The binder covered a largely hydrophobic surface of a bacterial putative restriction endonuclease: a strand with backbone groups available for hydrogen bonding, the nonpolar side chains around it, and a more charged patch near the N-terminus. The binder was an antibody Fv, numbered here sequentially along each chain rather than by an antibody scheme. Every structure and outcome below was computed, not measured.

Target sequence: MCVVCDPEKLDDAGCLGAPDLVVEILSPGDNKRELKNKYEVYEESGIKEYWVIHPSEQTLLIYTLVGGRYQSSRLFVSGDVVESSCIAGFKLNLEDIFEG

Starting design: VH: QVQLVQSGAEVKKPGASVKVSCKASGYTFGLYGTHWVRQAPGQGLEWMGTIAIGFDIINYAQKFQGRVSMTRDTSTSTVYMELSSLRYEDTAVYYCARGPLMLIFGALPNLFFRLEYWGQGTLVTVSS VL: QSVLTQPASVSGSPGQSITISCTGTSSDIGRYNYVSWYQQHPGKAPKLMIYEVSKRPSGVSSRFSGSKSGNTASLTISGLQAEDEADYYCFSTAGGNTGVFGGGTKLTVL

In the starting model, CDR-H3 lay along the target strand, with backbone hydrogen bonds from heavy L103 to target V23 and from heavy F105 to target D20 and L21. Heavy L31 and F55 covered neighbouring hydrophobic residues, while CDR-L1 met the target's N-terminal segment. This was the first working design, and each trial was compared with the working design of its time.

## Trial 1: heavy 32 and 102

Heavy Y to A at position 32 and M to K at position 102 weakened predicted binding. Heavy Y32 had grazed target P55, and heavy M102 had rested against target P7 and E24. A lysine near a glutamate might look attractive, but the variant could not be placed reliably, so there was no evidence of a salt bridge.

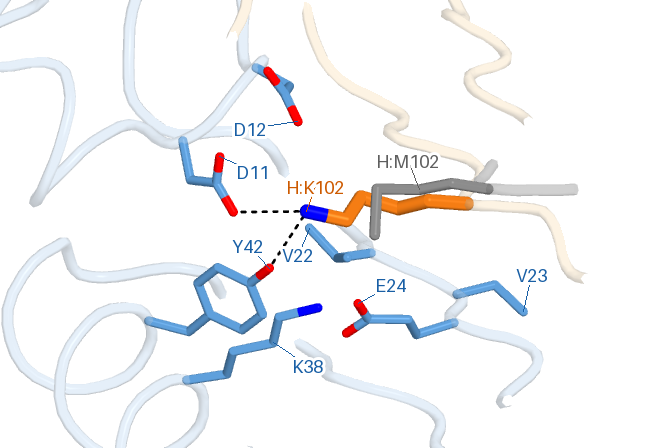
Heavy M to K at position 102 near target V22, E24 and Y42, with the old side chain gray, the new one orange and target residues blue. Each close-up shows one of several predicted models, with close polar atoms joined by dashes; a bond that most other predictions lack is treated as absent in the text.

## Trial 2: heavy 103, light 31 and 33

Heavy L to F at position 103, with light R to W at position 31 and N to R at position 33, ranked far lower. Heavy L103 had packed against target V23, light R31 had met target V3, and light N33 had hydrogen-bonded to target D6. All the replacements were larger, so crowding was plausible, though no dependable pose emerged to show it.

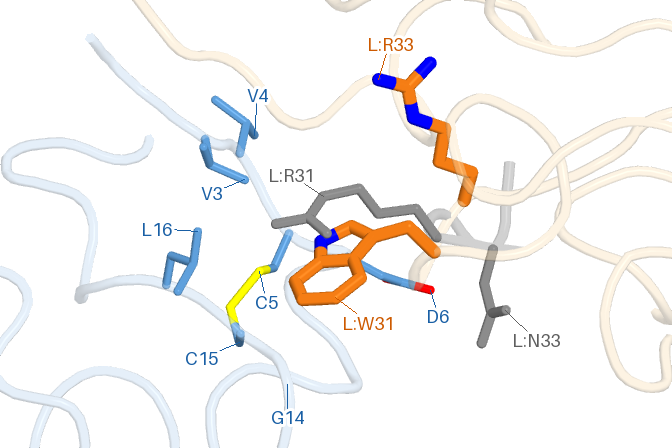
Light N to R at position 33 and R to W at position 31, overlaid on the earlier pose near target V3, C5 and D6.

## Trial 3: heavy 30, 100 and 104

The heavy mutations G to R at position 30, P to D at position 100 and I to A at position 104 had a strongly negative predicted effect. Heavy I104 had sat among target V4, P7, P19 and V22, a nonpolar patch that alanine would struggle to cover. The new placement was uncertain, however, and either added charge could also have contributed.

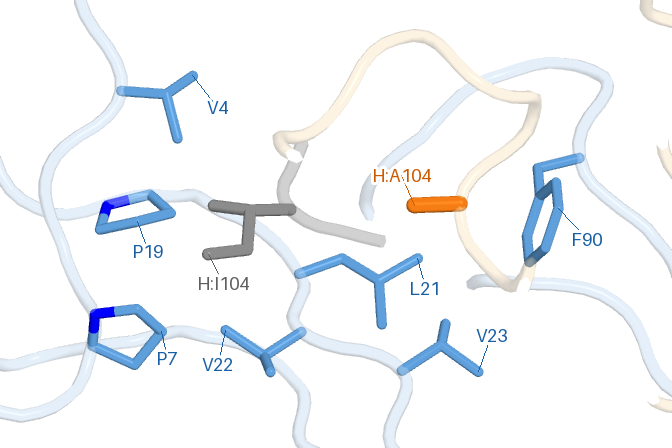
Heavy I to A at position 104, overlaid on the earlier pose beside target V4, P7, P19 and V22.

## Trial 4: heavy 56, 108 and 114

With heavy D to G at position 56, L to G at position 108 and R to Y at position 114, the variant was predicted to bind more tightly and became the working design. Heavy positions 56 and 108 had no persistent target contact before or after, and heavy Y114 only brushed target S27, as the arginine had. Elsewhere, heavy L31 gained a backbone hydrogen bond with target I97, while light Y34 lost its packing against target D6. The benefit may have come indirectly, through how the loops settled.

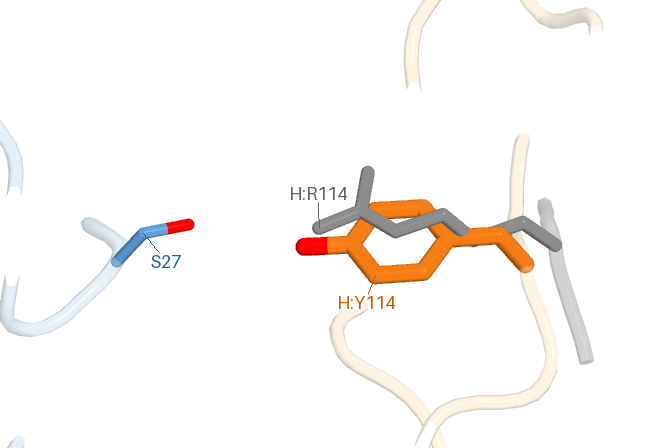
Heavy R to Y at position 114 beside target S27.

## Trial 5: heavy 55, light 32

Predicted binding was much weaker after heavy F to I at position 55 and light Y to F at position 32. Heavy F55, in CDR-H2, had spanned target V23, I25, I53, L92 and I97. Light Y32 had packed against target P7 and made a backbone hydrogen bond with target C5. The model found no convincing arrangement afterwards, so either the lost ring or the lost hydroxyl could have mattered.

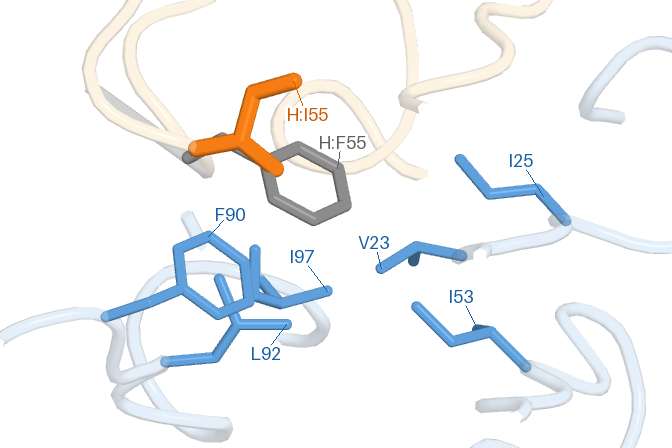
Heavy F to I at position 55 among target V23, I25, I53, L92 and I97.

## Trial 6: heavy 55 and 101

Heavy F to M at position 55 and L to P at position 101 made the design far less likely to bind, by the model. No trustworthy pose remained. Methionine kept heavy position 55 nonpolar but lacked the broad ring that had covered the target's hydrophobic cluster. Heavy L101 had only skimmed target V23, E24 and I25, yet proline there could have distorted CDR-H3 as it approached the strand.

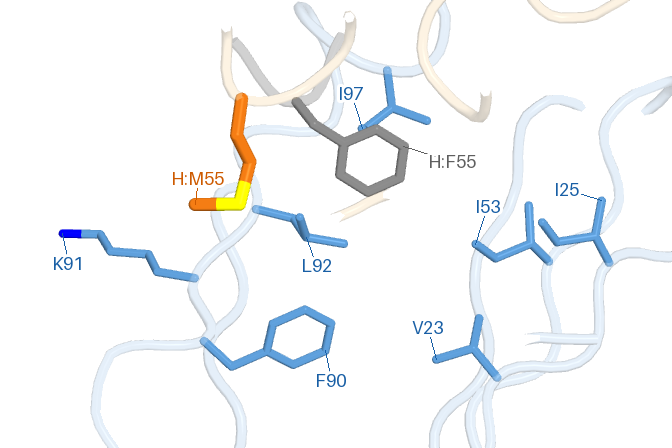
Heavy F to M at position 55 near target V23, I25, F90 and L92.

## Trial 7: heavy 103 and 104, light 31

This trial combined heavy L to W at position 103, heavy I to M at position 104 and light R to F at position 31, and ranked far lower. Heavy L103 had paired with target V23, and heavy I104 had contacted target P7, P19 and V22, whereas light R31 was peripheral. The new contacts were unresolved, but the result suggested that shape mattered as well as hydrophobicity.

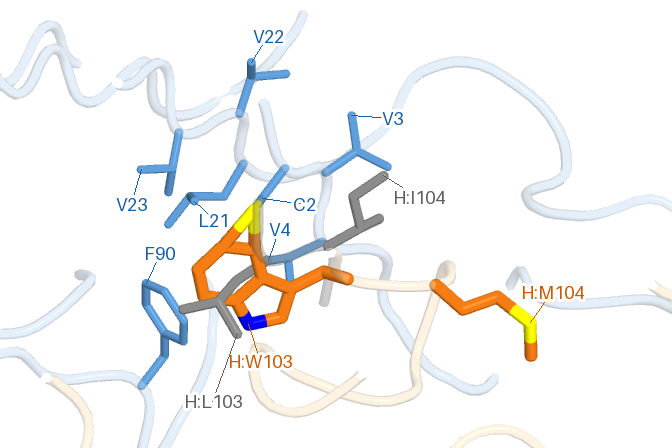
Heavy L to W at position 103 and I to M at position 104 near target L21, V22, V23 and F90.

## Trial 8: heavy 30, light 32 and 34

Heavy G to V at position 30, plus light Y to V at position 32 and Y to H at position 34, greatly weakened predicted binding. Both light tyrosines had leaned on target P7, and heavy G30 had lain close to target D96, I97 and E99. Aromatic rings pack well against proline, and glycine fits where branched residues cannot, but without a settled pose neither explanation could be checked.

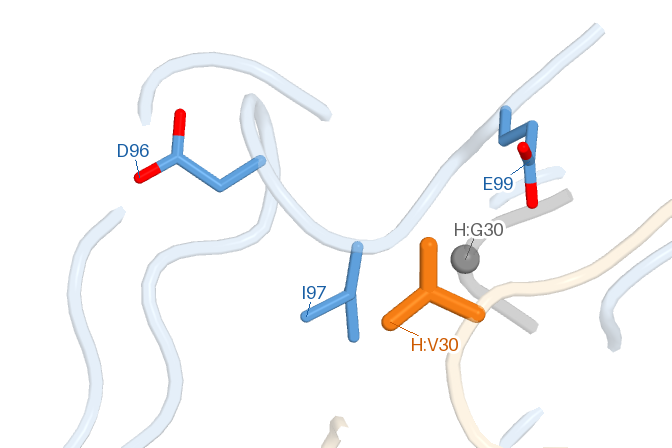
Heavy G to V at position 30 beside target D96, I97 and E99.

## Trial 9: heavy 30 and 105

The predicted effect of heavy G to W at position 30 and F to Y at position 105 was strongly negative. Heavy F105 had nestled against target L21, I87 and F90, whose side chains offered a hydroxyl no good partner. Tryptophan also added considerable bulk to CDR-H1. Either could explain why the complex no longer modelled reliably.

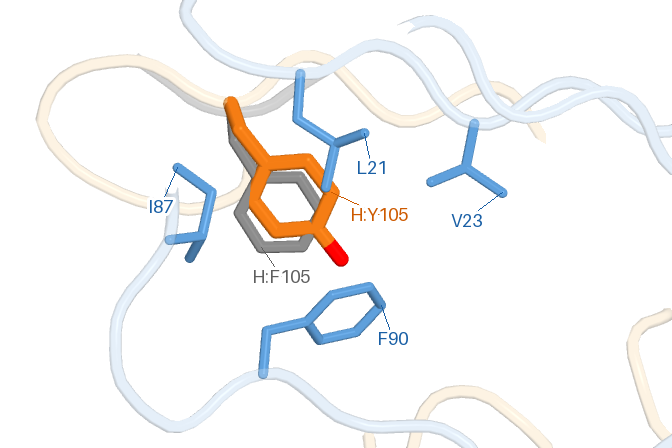
Heavy F to Y at position 105, overlaid on the earlier pose among target L21, V23, I87 and F90.

## Trial 10: heavy 56 and 101, light 98

A variant with heavy G to D at position 56, heavy L to F at position 101 and light T to N at position 98 was predicted to bind much more weakly. Of the old residues, only heavy L101 had even grazed the target, and the new pose was uncertain, so contacts did not explain the drop. The aspartate did reverse one mutation from trial 4.

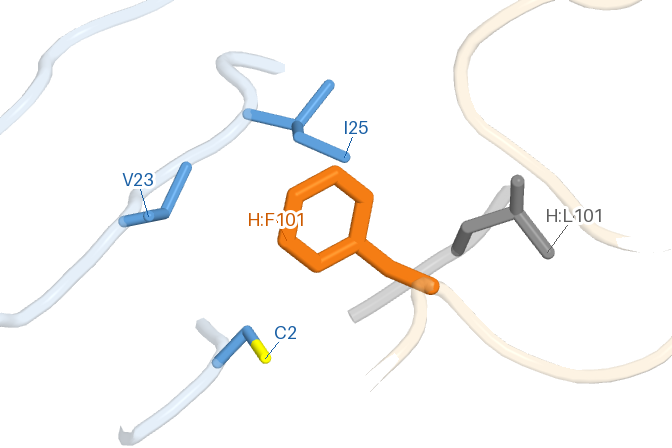
Heavy L to F at position 101 near target C2, V23 and I25.

## Trial 11: heavy 102, light 32

Heavy M to V at position 102 and light Y to E at position 32 ranked far lower. Heavy M102 had reached target V22 and E24, and light Y32 had held target C5 and P7. Neither replacement kept a stable contact, perhaps because valine was too short and glutamate suited this acidic region poorly. The binder shifted, bringing heavy F55 onto target F90 and heavy F105 onto target C5, but costing CDR-H1 its hydrogen bonds to target Q58 and I97.

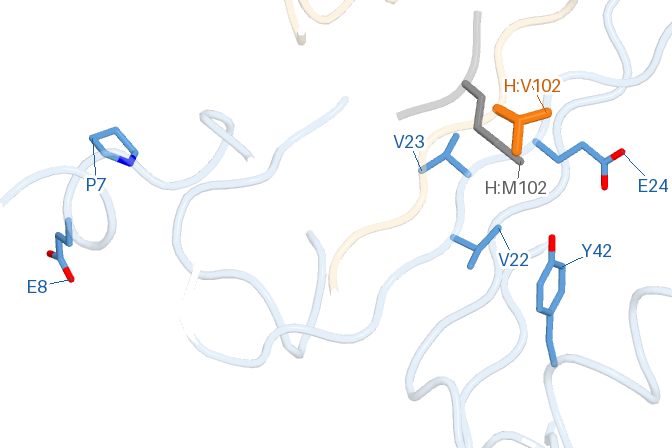
Heavy M to V at position 102 near target P7, V22 and E24.

## Trial 12: heavy 31, 32 and 103

Predicted binding was weaker with heavy L to V at position 31, Y to W at position 32 and L to I at position 103. In a shifted pose, the shorter heavy V31 still met target I25 and P55 but lost target I97 and F98, including the backbone hydrogen bond. Heavy W32 found no lasting contact. Heavy I103 preserved the pairing and packing with target V23, which pointed tentatively to CDR-H1 as the source of the loss.

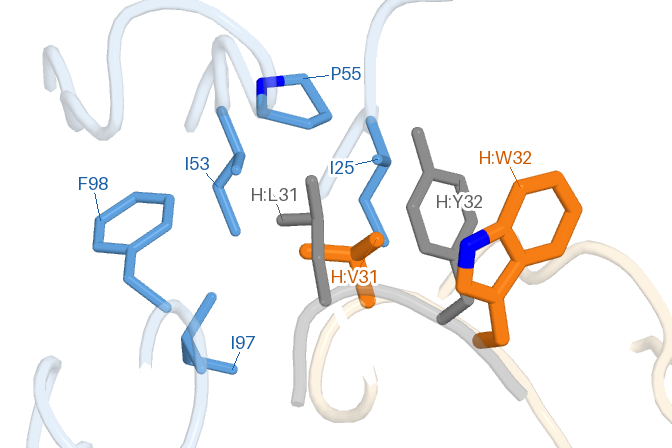
Heavy L to V at position 31 and Y to W at position 32 near target I25, P55, I97 and F98.

## Trial 13: heavy 30, light 32

Pairing heavy G to W at position 30 with light Y to V at position 32 left the design far less likely to bind, by the model. This added bulk near the target's C-terminal end and removed the ring against target P7, and no clear pose resulted. Both mutations had appeared in earlier losses, but never alone, so their shares remained unknown.

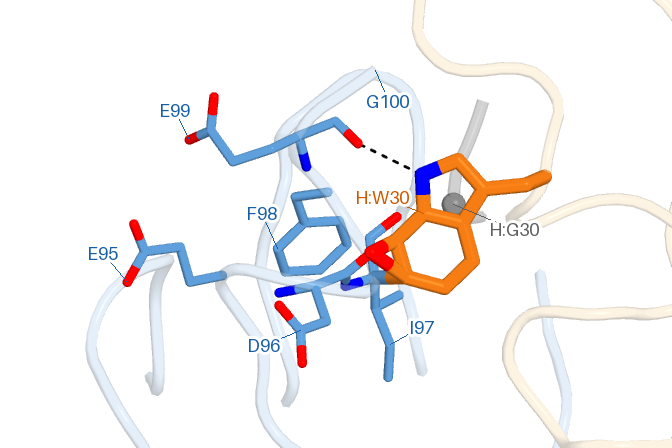
Heavy G to W at position 30 beside target residues E95 through G100.

## Trial 14: heavy 103 and 105, light 32

Heavy L to S at position 103 and F to L at position 105, with light Y to L at position 32, had a large negative predicted effect. The old side chains had covered target V23, the L21, I87 and F90 cluster, and P7, respectively. The smaller replacements could in principle make the same backbone hydrogen bonds, so the lack of a credible pose suggested that those bonds needed side-chain packing to support them.

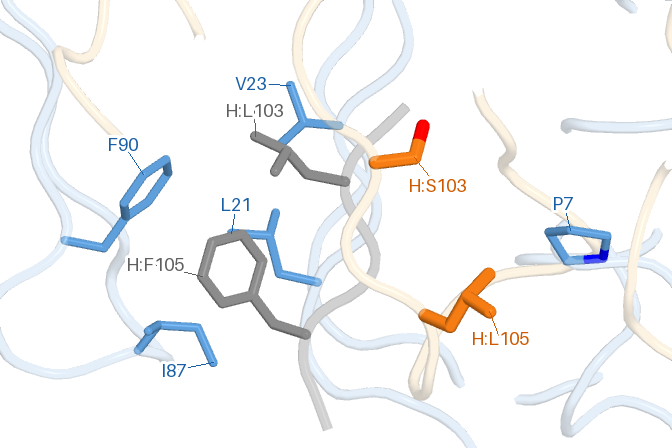
Heavy F to L at position 105 and L to S at position 103, overlaid on the earlier pose near target L21, V23, I87 and F90.

## Trial 15: heavy 101 and 110

Heavy L to F at position 101 and N to R at position 110 strengthened predicted binding, and both entered the working design. Where leucine had only skimmed the strand, heavy F101 packed against target I25, plausibly because its ring reached further. Heavy position 110 had no regular contact either way. Light E52 also ceased to sit near the like-charged target E8. The same phenylalanine had been in trial 10, so that loss probably depended on the accompanying mutations.

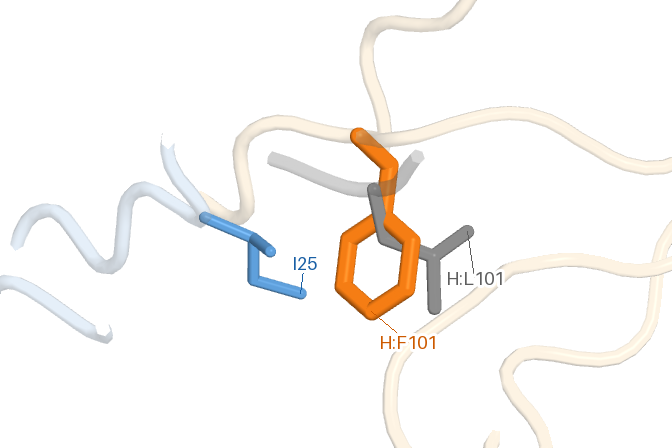
Heavy L to F at position 101 beside target I25.

## Trial 16: heavy 102 and 103

After heavy M to G at position 102 and L to F at position 103, the design ranked far lower. Heavy M102 had packed against target V22, and heavy L103 against target V23 and F90. The variant had no well-defined placement. Glycine may have loosened the paired segment, while phenylalanine may have overfilled the leucine's site.

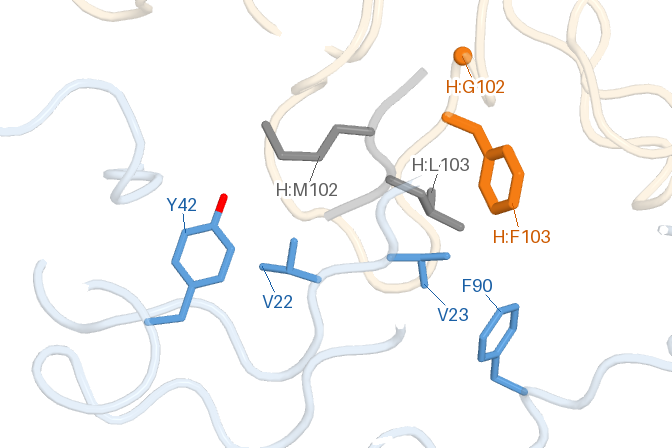
Heavy L to F at position 103 and M to G at position 102, overlaid on the earlier pose near target V22, V23, Y42 and F90.

## Trial 17: heavy 100, light 98

With heavy P to N at position 100 and light T to N at position 98, the variant was predicted to bind far more tightly and became the working design. Heavy P100 had only brushed target I25 and S27. Asparagine, unlike proline, can donate hydrogen bonds, and heavy N100 both bonded to the backbone of target I25 and packed against that residue. The pose shifted, and heavy M102 regained target E24.

Light position 98 stayed off the interface, making heavy N100 the likelier contributor, though it was not tested alone. Two of trial 10's mutations had now appeared in improved designs, leaving heavy D56 as the main suspect there.

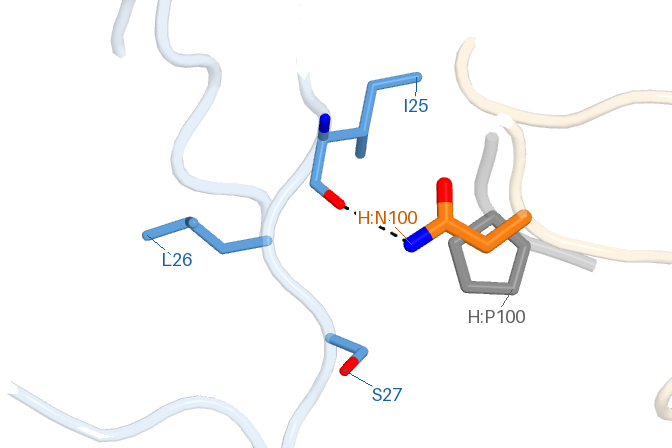
Heavy P to N at position 100 beside target I25, L26 and S27.

## Trial 18: light 26 and 27

Light S to N at position 26 and S to M at position 27 left predicted binding essentially unchanged. Neither CDR-L1 position engaged the target consistently before or after, which fitted the neutral result. The mutations were not kept.

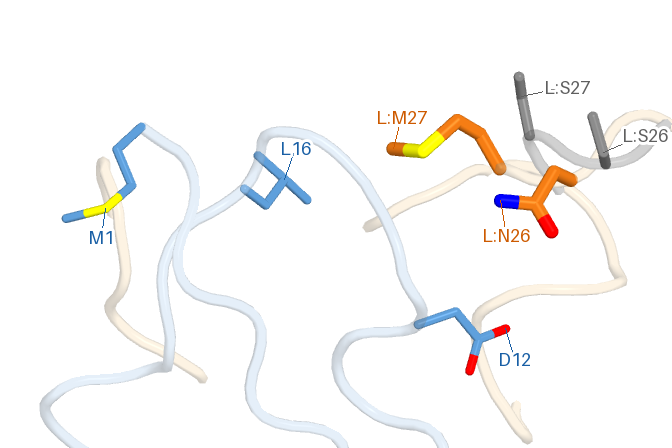
Light S to M at position 27 and S to N at position 26, shown with target M1, D12 and L16.

## The resulting design and the target's preferences

The best design came from trial 17 and ranked far higher than the start, with a confidently predicted interface. It carried heavy G56, N100, F101, G108, R110 and Y114, together with light N98.

Final design: VH: QVQLVQSGAEVKKPGASVKVSCKASGYTFGLYGTHWVRQAPGQGLEWMGTIAIGFGIINYAQKFQGRVSMTRDTSTSTVYMELSSLRYEDTAVYYCARGNFMLIFGAGPRLFFYLEYWGQGTLVTVSS VL: QSVLTQPASVSGSPGQSITISCTGTSSDIGRYNYVSWYQQHPGKAPKLMIYEVSKRPSGVSSRFSGSKSGNTASLTISGLQAEDEADYYCFSTAGGNNGVFGGGTKLTVL

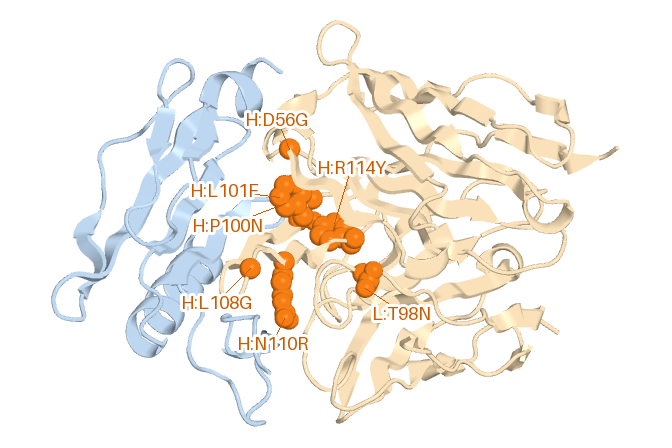
The whole final complex, with the target pale blue, the binder pale orange and side chains that differ from the start as orange spheres.

The predictions favored a CDR-H3 that followed the target strand from D20 to I25, combining hydrogen bonds to its backbone with closely fitted nonpolar side chains. That meant asparagine at heavy 100 and phenylalanine at heavy 101 against target I25, a long methionine at heavy 102 over target V22 and E24, medium aliphatic residues at heavy 103 and 104, and phenylalanine at heavy 105 against target L21, I87 and F90.

Beside the strand, they favored the ring of heavy F55 in the hydrophobic cluster, the reach of heavy L31, and glycine at heavy 30, whose backbone ended up bonded to target G100. Light K55 supplied salt bridges to target D30 and E34. Light Y32 was no longer a main contact in the final model, though every variant that replaced it ranked far lower.

Because mutations always came in groups, the cautions remained inferences. The predictions argued against bulk at heavy 30, aromatics or serine at heavy 103, trimming heavy 31, 102 or 104, restoring aspartate at heavy 56, and even conservative replacements for heavy F55 and F105.